# Minibinder mutations against bacterial thiamine diphosphokinase

The target is a bacterial thiamine diphosphokinase.

Target sequence: MNDSIVHSFDPVTLLGGGEASIADVHAAHALAPMCVGADGGAELARIAGVELDAIVGDFDSISQETLETVPLARRLHMSEQDSTDFSKALRYIHAPVVVGVGFLGARLDHQLAALHVLAAHPDRSCVLLGPHEIAFLCPPQVHLKL

Starting binder: MDEDDEEWAIVITRKDEDLDIKEFIIDFAAQNGEPYDETFEDVVEKLKSKGYRLIEEDSEDRGIYYFKNDNGDTYLLSR

Structure prediction before any mutation:
Amino acid sequence: MNDSIVHSFDPVTLLGGGEASIADVHAAHALAPMCVGADGGAELARIAGVELDAIVGDFDSISQETLETVPLARRLHMSEQDSTDFSKALRYIHAPVVVGVGFLGARLDHQLAALHVLAAHPDRSCVLLGPHEIAFLCPPQVHLKL
Amino acid sequence: MDEDDEEWAIVITRKDEDLDIKEFIIDFAAQNGEPYDETFEDVVEKLKSKGYRLIEEDSEDRGIYYFKNDNGDTYLLSR
Repeated sequence: MNDSIVHSFDPVTLLGGGEASIADVHAAHALAPMCVGADGGAELARIAGVELDAIVGDFDSISQETLETVPLARRLHMSEQDSTDFSKALRYIHAPVVVGVGFLGARLDHQLAALHVLAAHPDRSCVLLGPHEIAFLCPPQVHLKL
Repeated sequence: MDEDDEEWAIVITRKDEDLDIKEFIIDFAAQNGEPYDETFEDVVEKLKSKGYRLIEEDSEDRGIYYFKNDNGDTYLLSR
């Protein structure tokens, strides 16, 4: 099934359960008010004081209290195996840009996993904001000022 | 002018304290966001034709609309 579950004409904020800067969450949310939590990312939204519009995943790493803050209809349970939280969430988001926060960890293996997902979706424009780094897929002939 | 420009690069870079995250996201979206031919109204009409109904929790200050069909599928649409 390939129908979009979350559709935005503006960037979407996608929150993961990894290490994150609260300031980055607020910066993303200011530009991307539709906010989706990927499993443990729902906790990050609560910490940052950002309202979630949906939670996606298998919910194994979310507290019951956090789950109950989102209406059942906006809890998108996905039991897909062998996929990262980031990869699962991207399949259900239709947006011009996804701004991900909480998917880049301080450890190399977390960064490699996130880069793998970016490389696996070259048709998706996605920026990941980590506490110390930014990662993204740069299309041909694009010039970005960093 | 027949250069092969379909190659993509993965970039990972350190965040400097001077980086304006909001300006970076705006610039990235302007250069990399795909334009949609469909308007918001076009999408709403497609959803209705597929049996989706707008839930009374309508747009708040955020402009987010929640649709649901008879199968229980949810579609969240932002303007």

All structures and outcomes here come from computational predictions, with no affinities measured.

## V11→L/D27→S/V43→K

In the starting binder, strand residue V11 paired with target F136, helical D27 grazed target H143–K145, and helical V43 lay against target H7 and F9. The mutant looked like a step backward in predicted binding, and the start remained the current lead. L11 added target C138, but S27 made no lasting contact and K43 lost target F9. Lysine may be a poor partner for that aromatic ring, though the mutations were not separated.

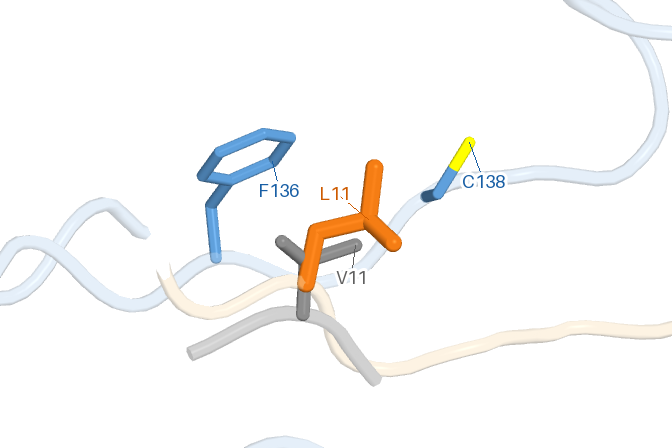
V11→L beside target F136 and C138, with the old side chain gray, the new one orange and target residues blue. The close-ups each come from a single predicted structure, whose polar contacts are dashed; only those that persist from model to model count as bonds in the text.

## W8→Q/F24→T/S78→A

Binder loop residue W8 covered target L137–P140, helical F24 met target V127, I134, F136 and L146, and S78 paired with the target's H7–F9 backbone. The mutations left the binder about as potent as the current lead in the prediction and were dropped. Q8 kept most of the loop contacts, T24 gave up the hydrophobic cluster, and A78 lost its bond to target F9. New contacts from binder I21 and I25 may have compensated.

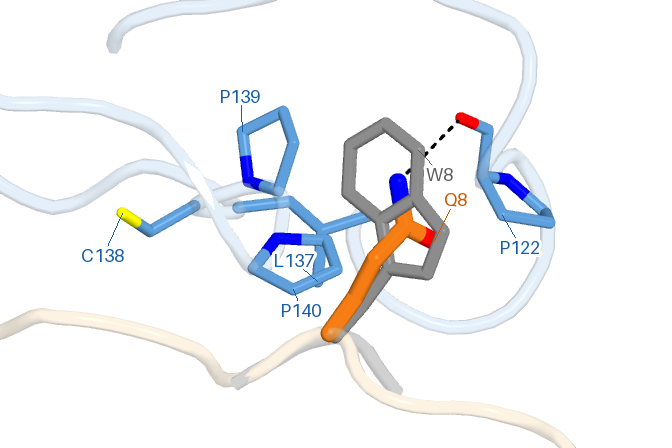
W8→Q with target P122 and L137–P140.

## I12→L/D73→A/L77→H

Binder strand residue I12 touched target E133 and A135. In the last strand, D73 brushed target M1 and L77 rested on target H7 and F9. With the current lead as the baseline, predicted affinity fell, and the design was discarded. L12 kept its partners and A73 remained peripheral. H77 took over backbone bonds to target H7 and F9, suggesting a shifted strand pairing, and binder F40 lost target F9.

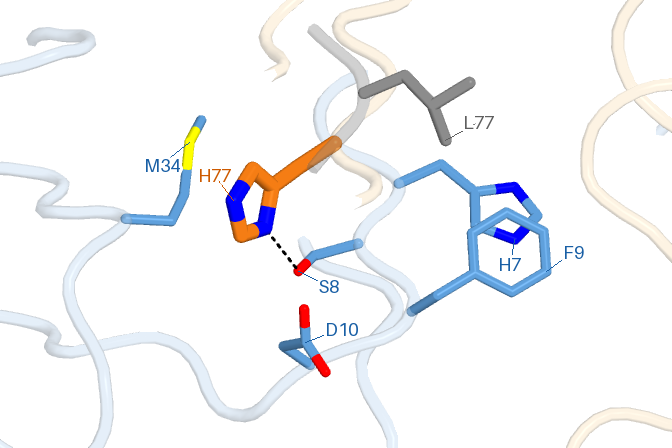
L77→H with target H7–D10 and M34.

## A29→R/L77→F/R79→G

Binder A29, in the first helix, was marginally in reach of target P11 and V97. L77 lay on target H7 and F9, and terminal R79 skimmed target F9 and D10. The combination didn't move predicted binding and was not kept. R29 formed a salt bridge with target D10, F77 retained leucine's partners, and G79 did little. An exposed salt bridge may earn little once the cost of shedding water is paid.

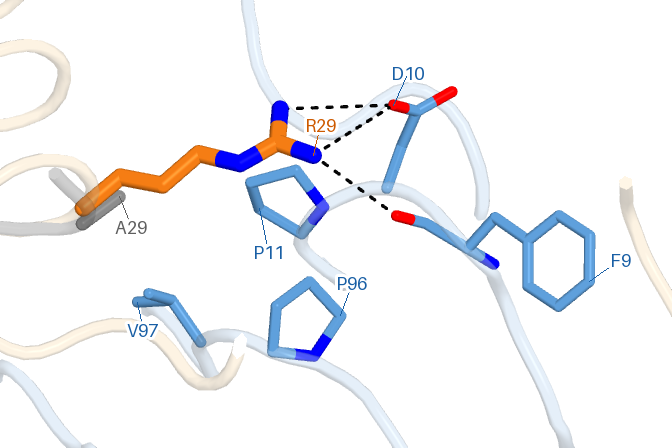
A29→R with target F9, D10, P11, P96 and V97.

## I10→L/Y66→V

Both positions lie in binder strands: I10 faced target helix residues L115 and A119, and Y66 leaned on target R74. This mutant looked like an improvement in predicted binding and became the current lead. L10 reached target L118 and L137, while V66 moved to target A73 and binder S59 hydrogen-bonded to target R74. Leucine's branching may fit the hydrophobic patch better, or the smaller valine may have freed room around the arginine.

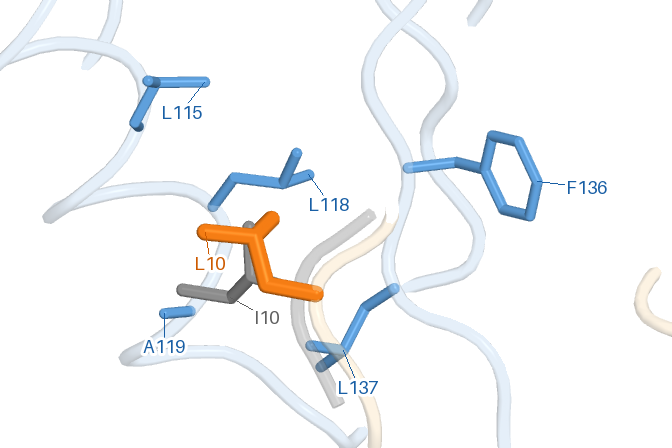
I10→L with target L115, L118, A119, F136 and L137.

## R62→Y/D73→H

Binder loop residue R62 formed salt bridges with target E51 and D53 but sat near the like-charged target R74. Binder D73 was similarly close to target D3. The pair was predicted to leave potency level with the current lead and was set aside. Y62 had no persistent partner, while H73 still touched target D3. Relief of charge repulsion may have offset the lost salt bridges.

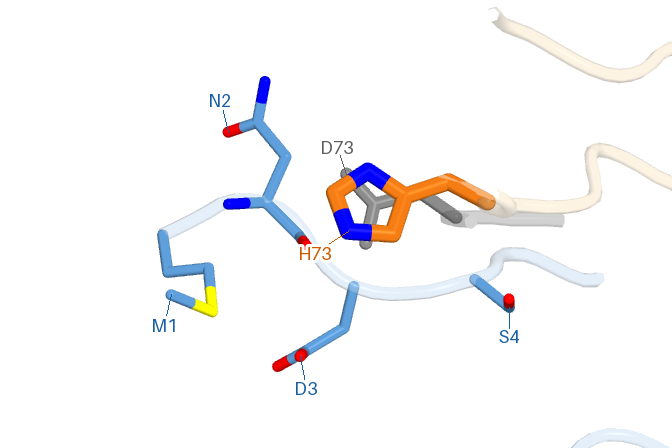
D73→H with target M1–S4.

## E6→D/T13→V/K22→L

Binder loop residue E6 touched target P140, strand residue T13 paired with target I134, and helical K22 lay across target A27 and L31. Against the current lead, predicted affinity rose, and all three mutations were carried forward. D6 drew back from the proline, V13 kept the backbone pairing, and L22 met target A27 and A30. The contacts explain little, though replacing polar groups near hydrophobic surface plausibly helped.

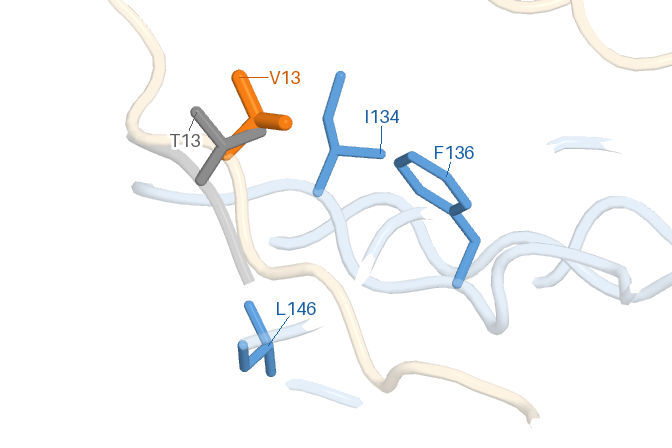
T13→V with target I134, F136 and L146.

## A9→M/F24→I/D73→H

Binder A9 paired with the backbone of target C138, F24 rested on target I134 and F136, and D73 hydrogen-bonded to the backbone of target D3. These mutations impaired predicted binding, so the current lead stood. M9 added no contact, I24 touched only target L146, and H73 lost the hydrogen bond. Since D73→H had appeared in a neutral design, positions 9 and 24 are the likelier causes.

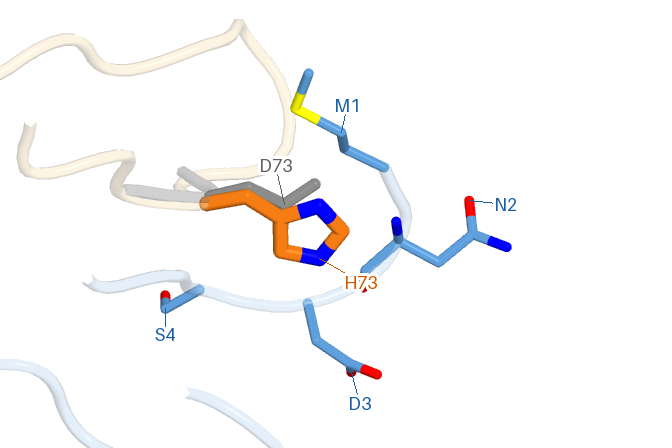
D73→H beside the target's N-terminal residues M1–S4.

## W8→F/L19→V

Binder W8 sat against target P122 and C138–P140, and loop residue L19 only grazed target I134. The mutant looked like a wash in the prediction and was not retained. F8 met target P122, L137 and P139, and V19 stayed marginal. This proline-rich surface apparently did not need tryptophan's larger ring.

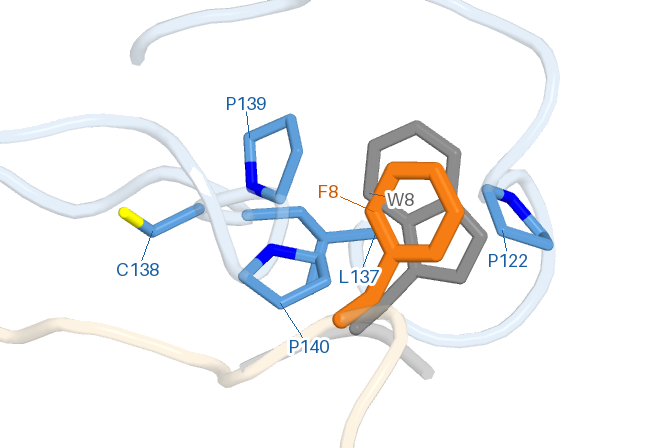
W8→F with target P122 and L137–P140.

## V11→L/E38→L

Binder V11 paired with and lay against target F136, while loop residue E38 had slight contact with target F9. Predicted potency matched the current lead, which stayed in place. L11 again reached target C138, and L38 remained at the fringe. Leucine therefore seemed tolerable at 11, hinting that its earlier companions caused the first design's decline.

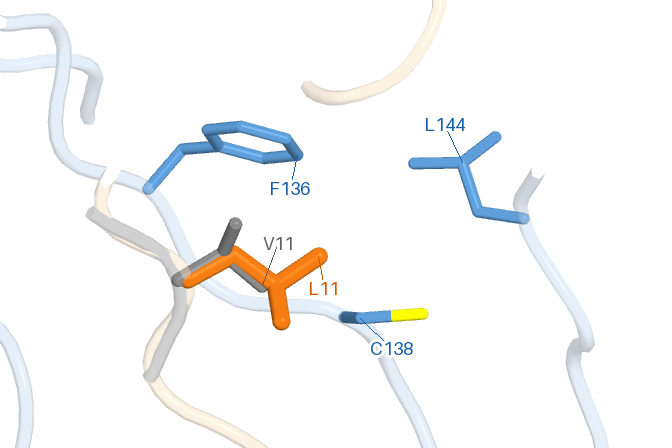
V11→L with target F136, C138 and L144.

## E3→F/D5→S/A30→K

Near the binder's N-terminus, E3 had no stable partner and D5 brushed target P140. Helical A30 made no lasting contact either. Relative to the current lead, predicted affinity increased, and this design took over. F3 lay against target C138, and binder M1, F3 and S5 formed backbone bonds with target L146, L144 and Q141, respectively. K30 reached target P96 and V97. The added strand pairing is a likely reason, although no single mutation can be credited.

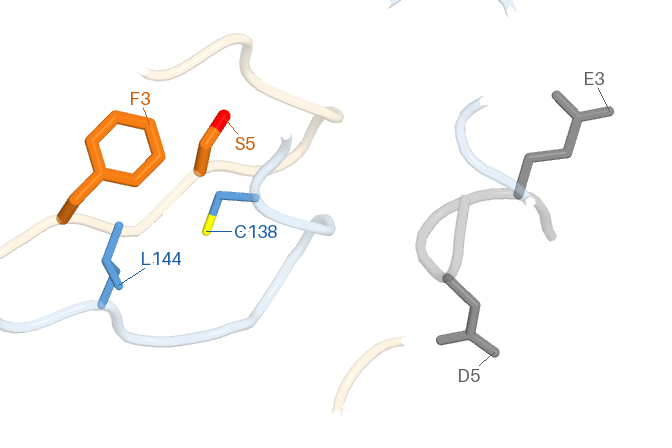
E3→F and D5→S with target C138 and L144, the old binder overlaid on the new pose.

## W8→P/V11→A/T74→L

Binder W8 spanned target P122 and L137–P140, and V11 touched target F136 and L144. T74, in the last strand, bonded to target S4 and I5 and touched target L76. The set weakened predicted binding and was rejected. P8 kept only target P122 and P140, A11 lost target L144, and L74 turned to target A73. Binder M1 and F3 also lost their strand pairing, perhaps because alanine gave less support beside it.

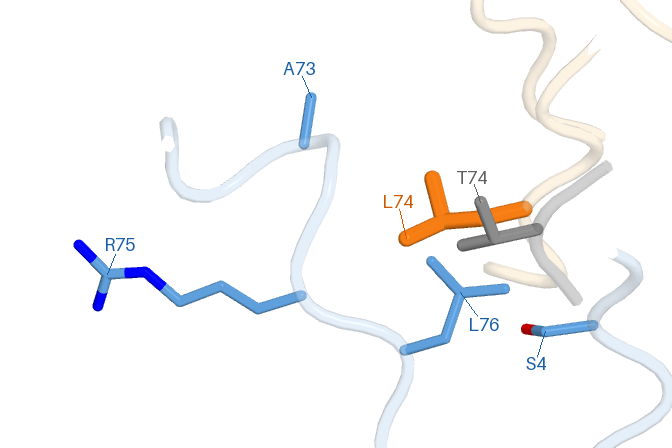
T74→L with target S4, A73, R75 and L76.

## E7→F/V11→M/L22→F

Binder loop residue E7 skirted target C138–P140, V11 contacted target F136 and L144, and L22 nestled among target A27, L31 and I134. In the prediction this was a step backward, leaving the current lead unchanged. F7 gained nothing, M11 lost target L144, and F22 traded target A27 and I134 for A30. Binder L10 also lost target L115 and L137, so the bulkier residues may have unsettled the hydrophobic center.

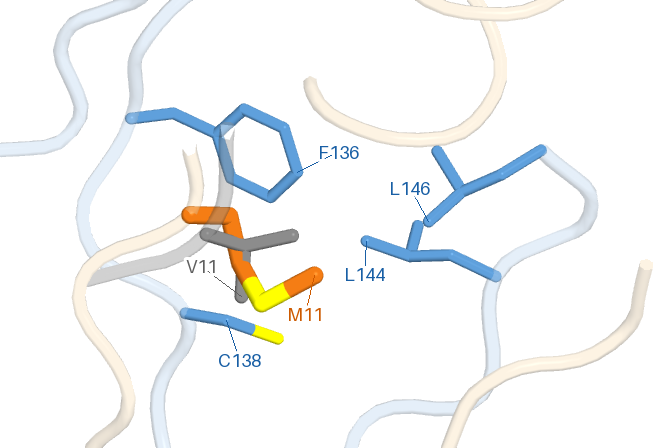
V11→M with target F136, C138, L144 and L146.

## F24→Y/K30→L/L77→E

Binder F24 now rested on target L144 and L146, K30 on target P96 and V97, and L77 on target H7 and F9. The mutations were predicted to make the binder less potent than the current lead and were dropped. Y24 hydrogen-bonded to the backbone of target K145, L30 added target P11, and E77 hydrogen-bonded to target H7. These gains may not have repaid placing a hydroxyl and a charge against largely nonpolar surfaces.

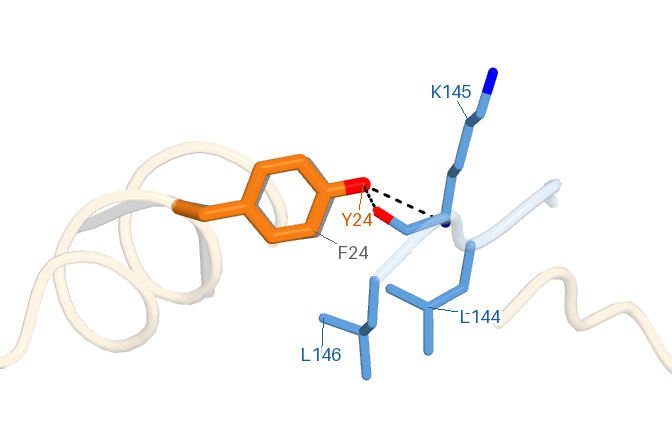
F24→Y with target L144, K145 and L146.

## Y36→Q/R62→Y/D73→R

Binder loop residue Y36 hydrogen-bonded to target H7, S8 and H94 and lay among target F9 and H94–P96. R62 bridged to target E51 and D53, and D73 adjoined target D3. Predicted affinity stayed at the current lead's baseline, and the mutations were not adopted. Q36 kept only target P96, Y62 disengaged, and R73 touched target D3 without a salt bridge. The contacts do not explain why such losses cost so little.

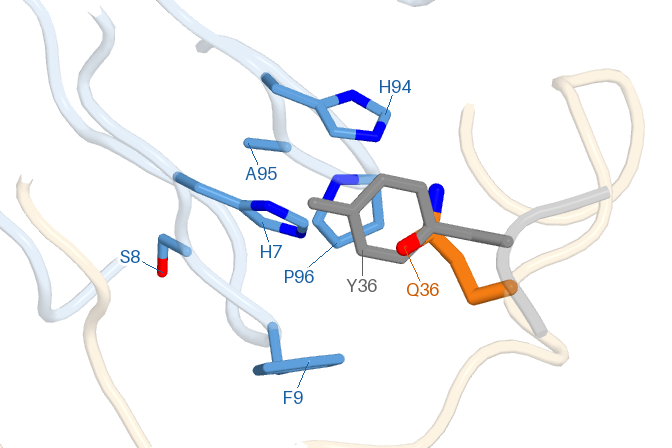
Y36→Q with target H7–F9 and H94–A95–P96.

## E23→D/F24→I

In the binder's first helix, E23 leaned on target L31 and F24 on target L144 and L146. This pair impaired modelled binding and was discarded. The shorter D23 lost contact, I24 kept only target L146, and binder V11 lost target L144. Aspartate and β-branched isoleucine both favor helices less than the residues they replaced, which may have contributed.

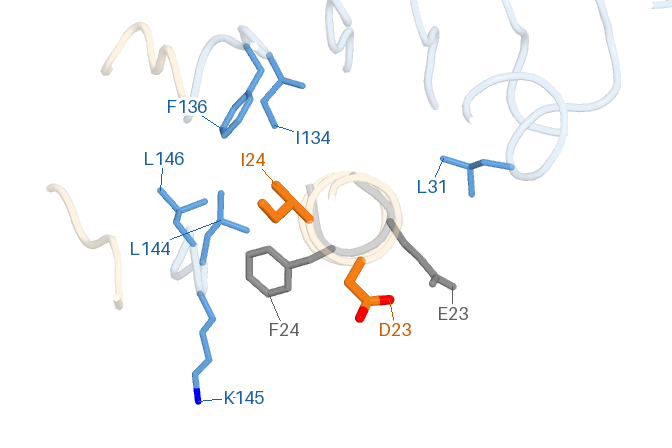
F24→I and E23→D with target L31, I134, F136 and L144–L146.

## F3→K/E23→S/F24→I

Binder F3 touched target C138 and paired with target L144, E23 met target L31, and F24 covered target L144 and L146. The mutant looked like a setback in predicted binding, so the current lead held. K3 bonded instead to the backbone of target P139 and V142, S23 lost contact, and I24 lay on target I134, F136 and L146. Binder S5 also lost its bond to target Q141, suggesting that the N-terminal pairing had loosened.

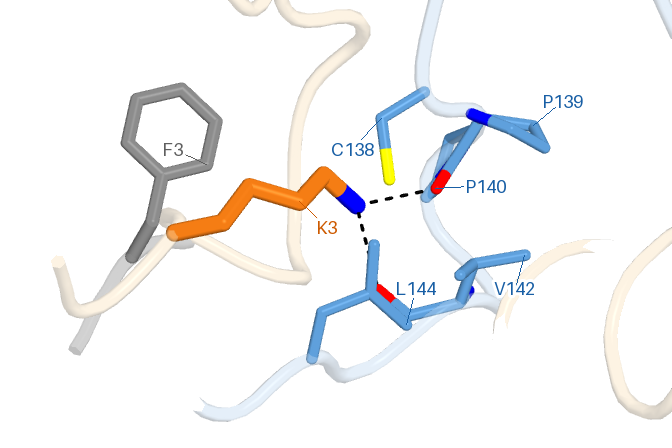
F3→K with target C138, P139, P140, V142 and L144.

## D2→E/W8→P

Binder D2, in the N-terminal strand, hydrogen-bonded to target H143, and W8 covered target P122 and L137–P140. Predicted potency was about equal to the current lead's, and neither mutation was kept. E2 formed a salt bridge with target K145, while P8 touched only target P140. The bridge may have compensated, or position 8 may simply matter little, as its glutamine and phenylalanine variants suggested.

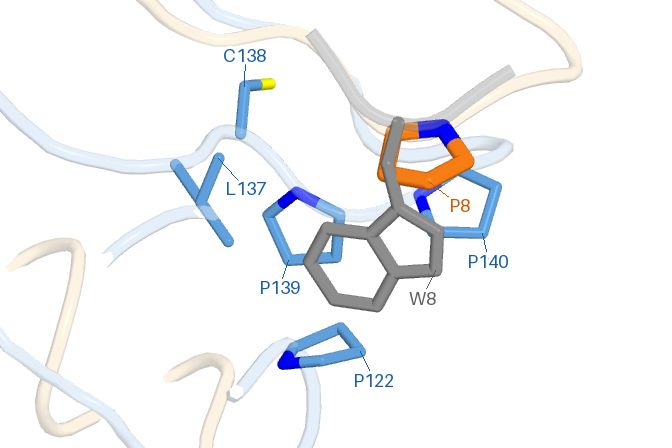
W8→P with target P122 and L137–P140.

## The final design and what the target favors

The best design combined I10→L/Y66→V, E6→D/T13→V/K22→L and E3→F/D5→S/A30→K. Its predicted binding was far better than the start's, with a confidently modelled interface.

Final binder: MDFDSDEWALVIVRKDEDLDILEFIIDFAKQNGEPYDETFEDVVEKLKSKGYRLIEEDSEDRGIYVFKNDNGDTYLLSR

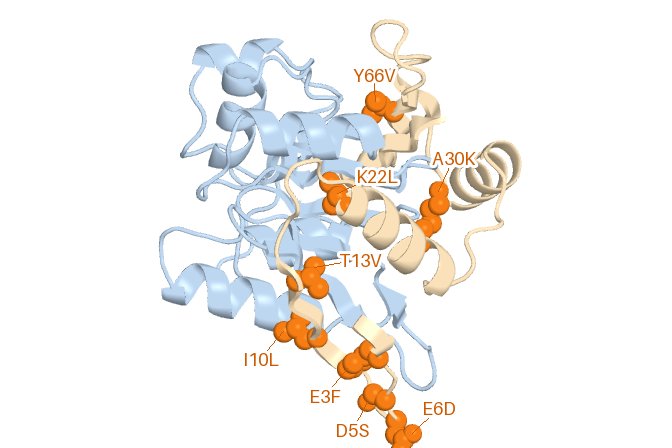
The final complex, with the target pale blue, the binder pale orange and side chains that differ from the start as orange spheres.

The predictions favored backbone pairing backed by hydrophobic side chains. Binder residues 9–13 ran along target I134–C138, residues 1–5 along target Q141–L146, and residues 74–78 along target S4–F9. The preferred combination had phenylalanine at binder position 3, serine at 5, leucine at 10 and 22, and valine at 11 and 13. Binder K15 formed a salt bridge with target D24, and I25 and F28 covered target F136 and its neighbors, but these positions were never varied.

The predictions argued against alanine or methionine at binder position 11, isoleucine or tyrosine at 24, and histidine or glutamate at 77, although each came with other mutations. Phenylalanine was the safest choice at 24, despite threonine appearing in a neutral design, and 77 accepted leucine or phenylalanine. Positions 8, 36, 62 and 73 tolerated substantial changes. Overall, the predictions favored preserving strand pairing and hydrophobic fit over adding salt bridges at the rim.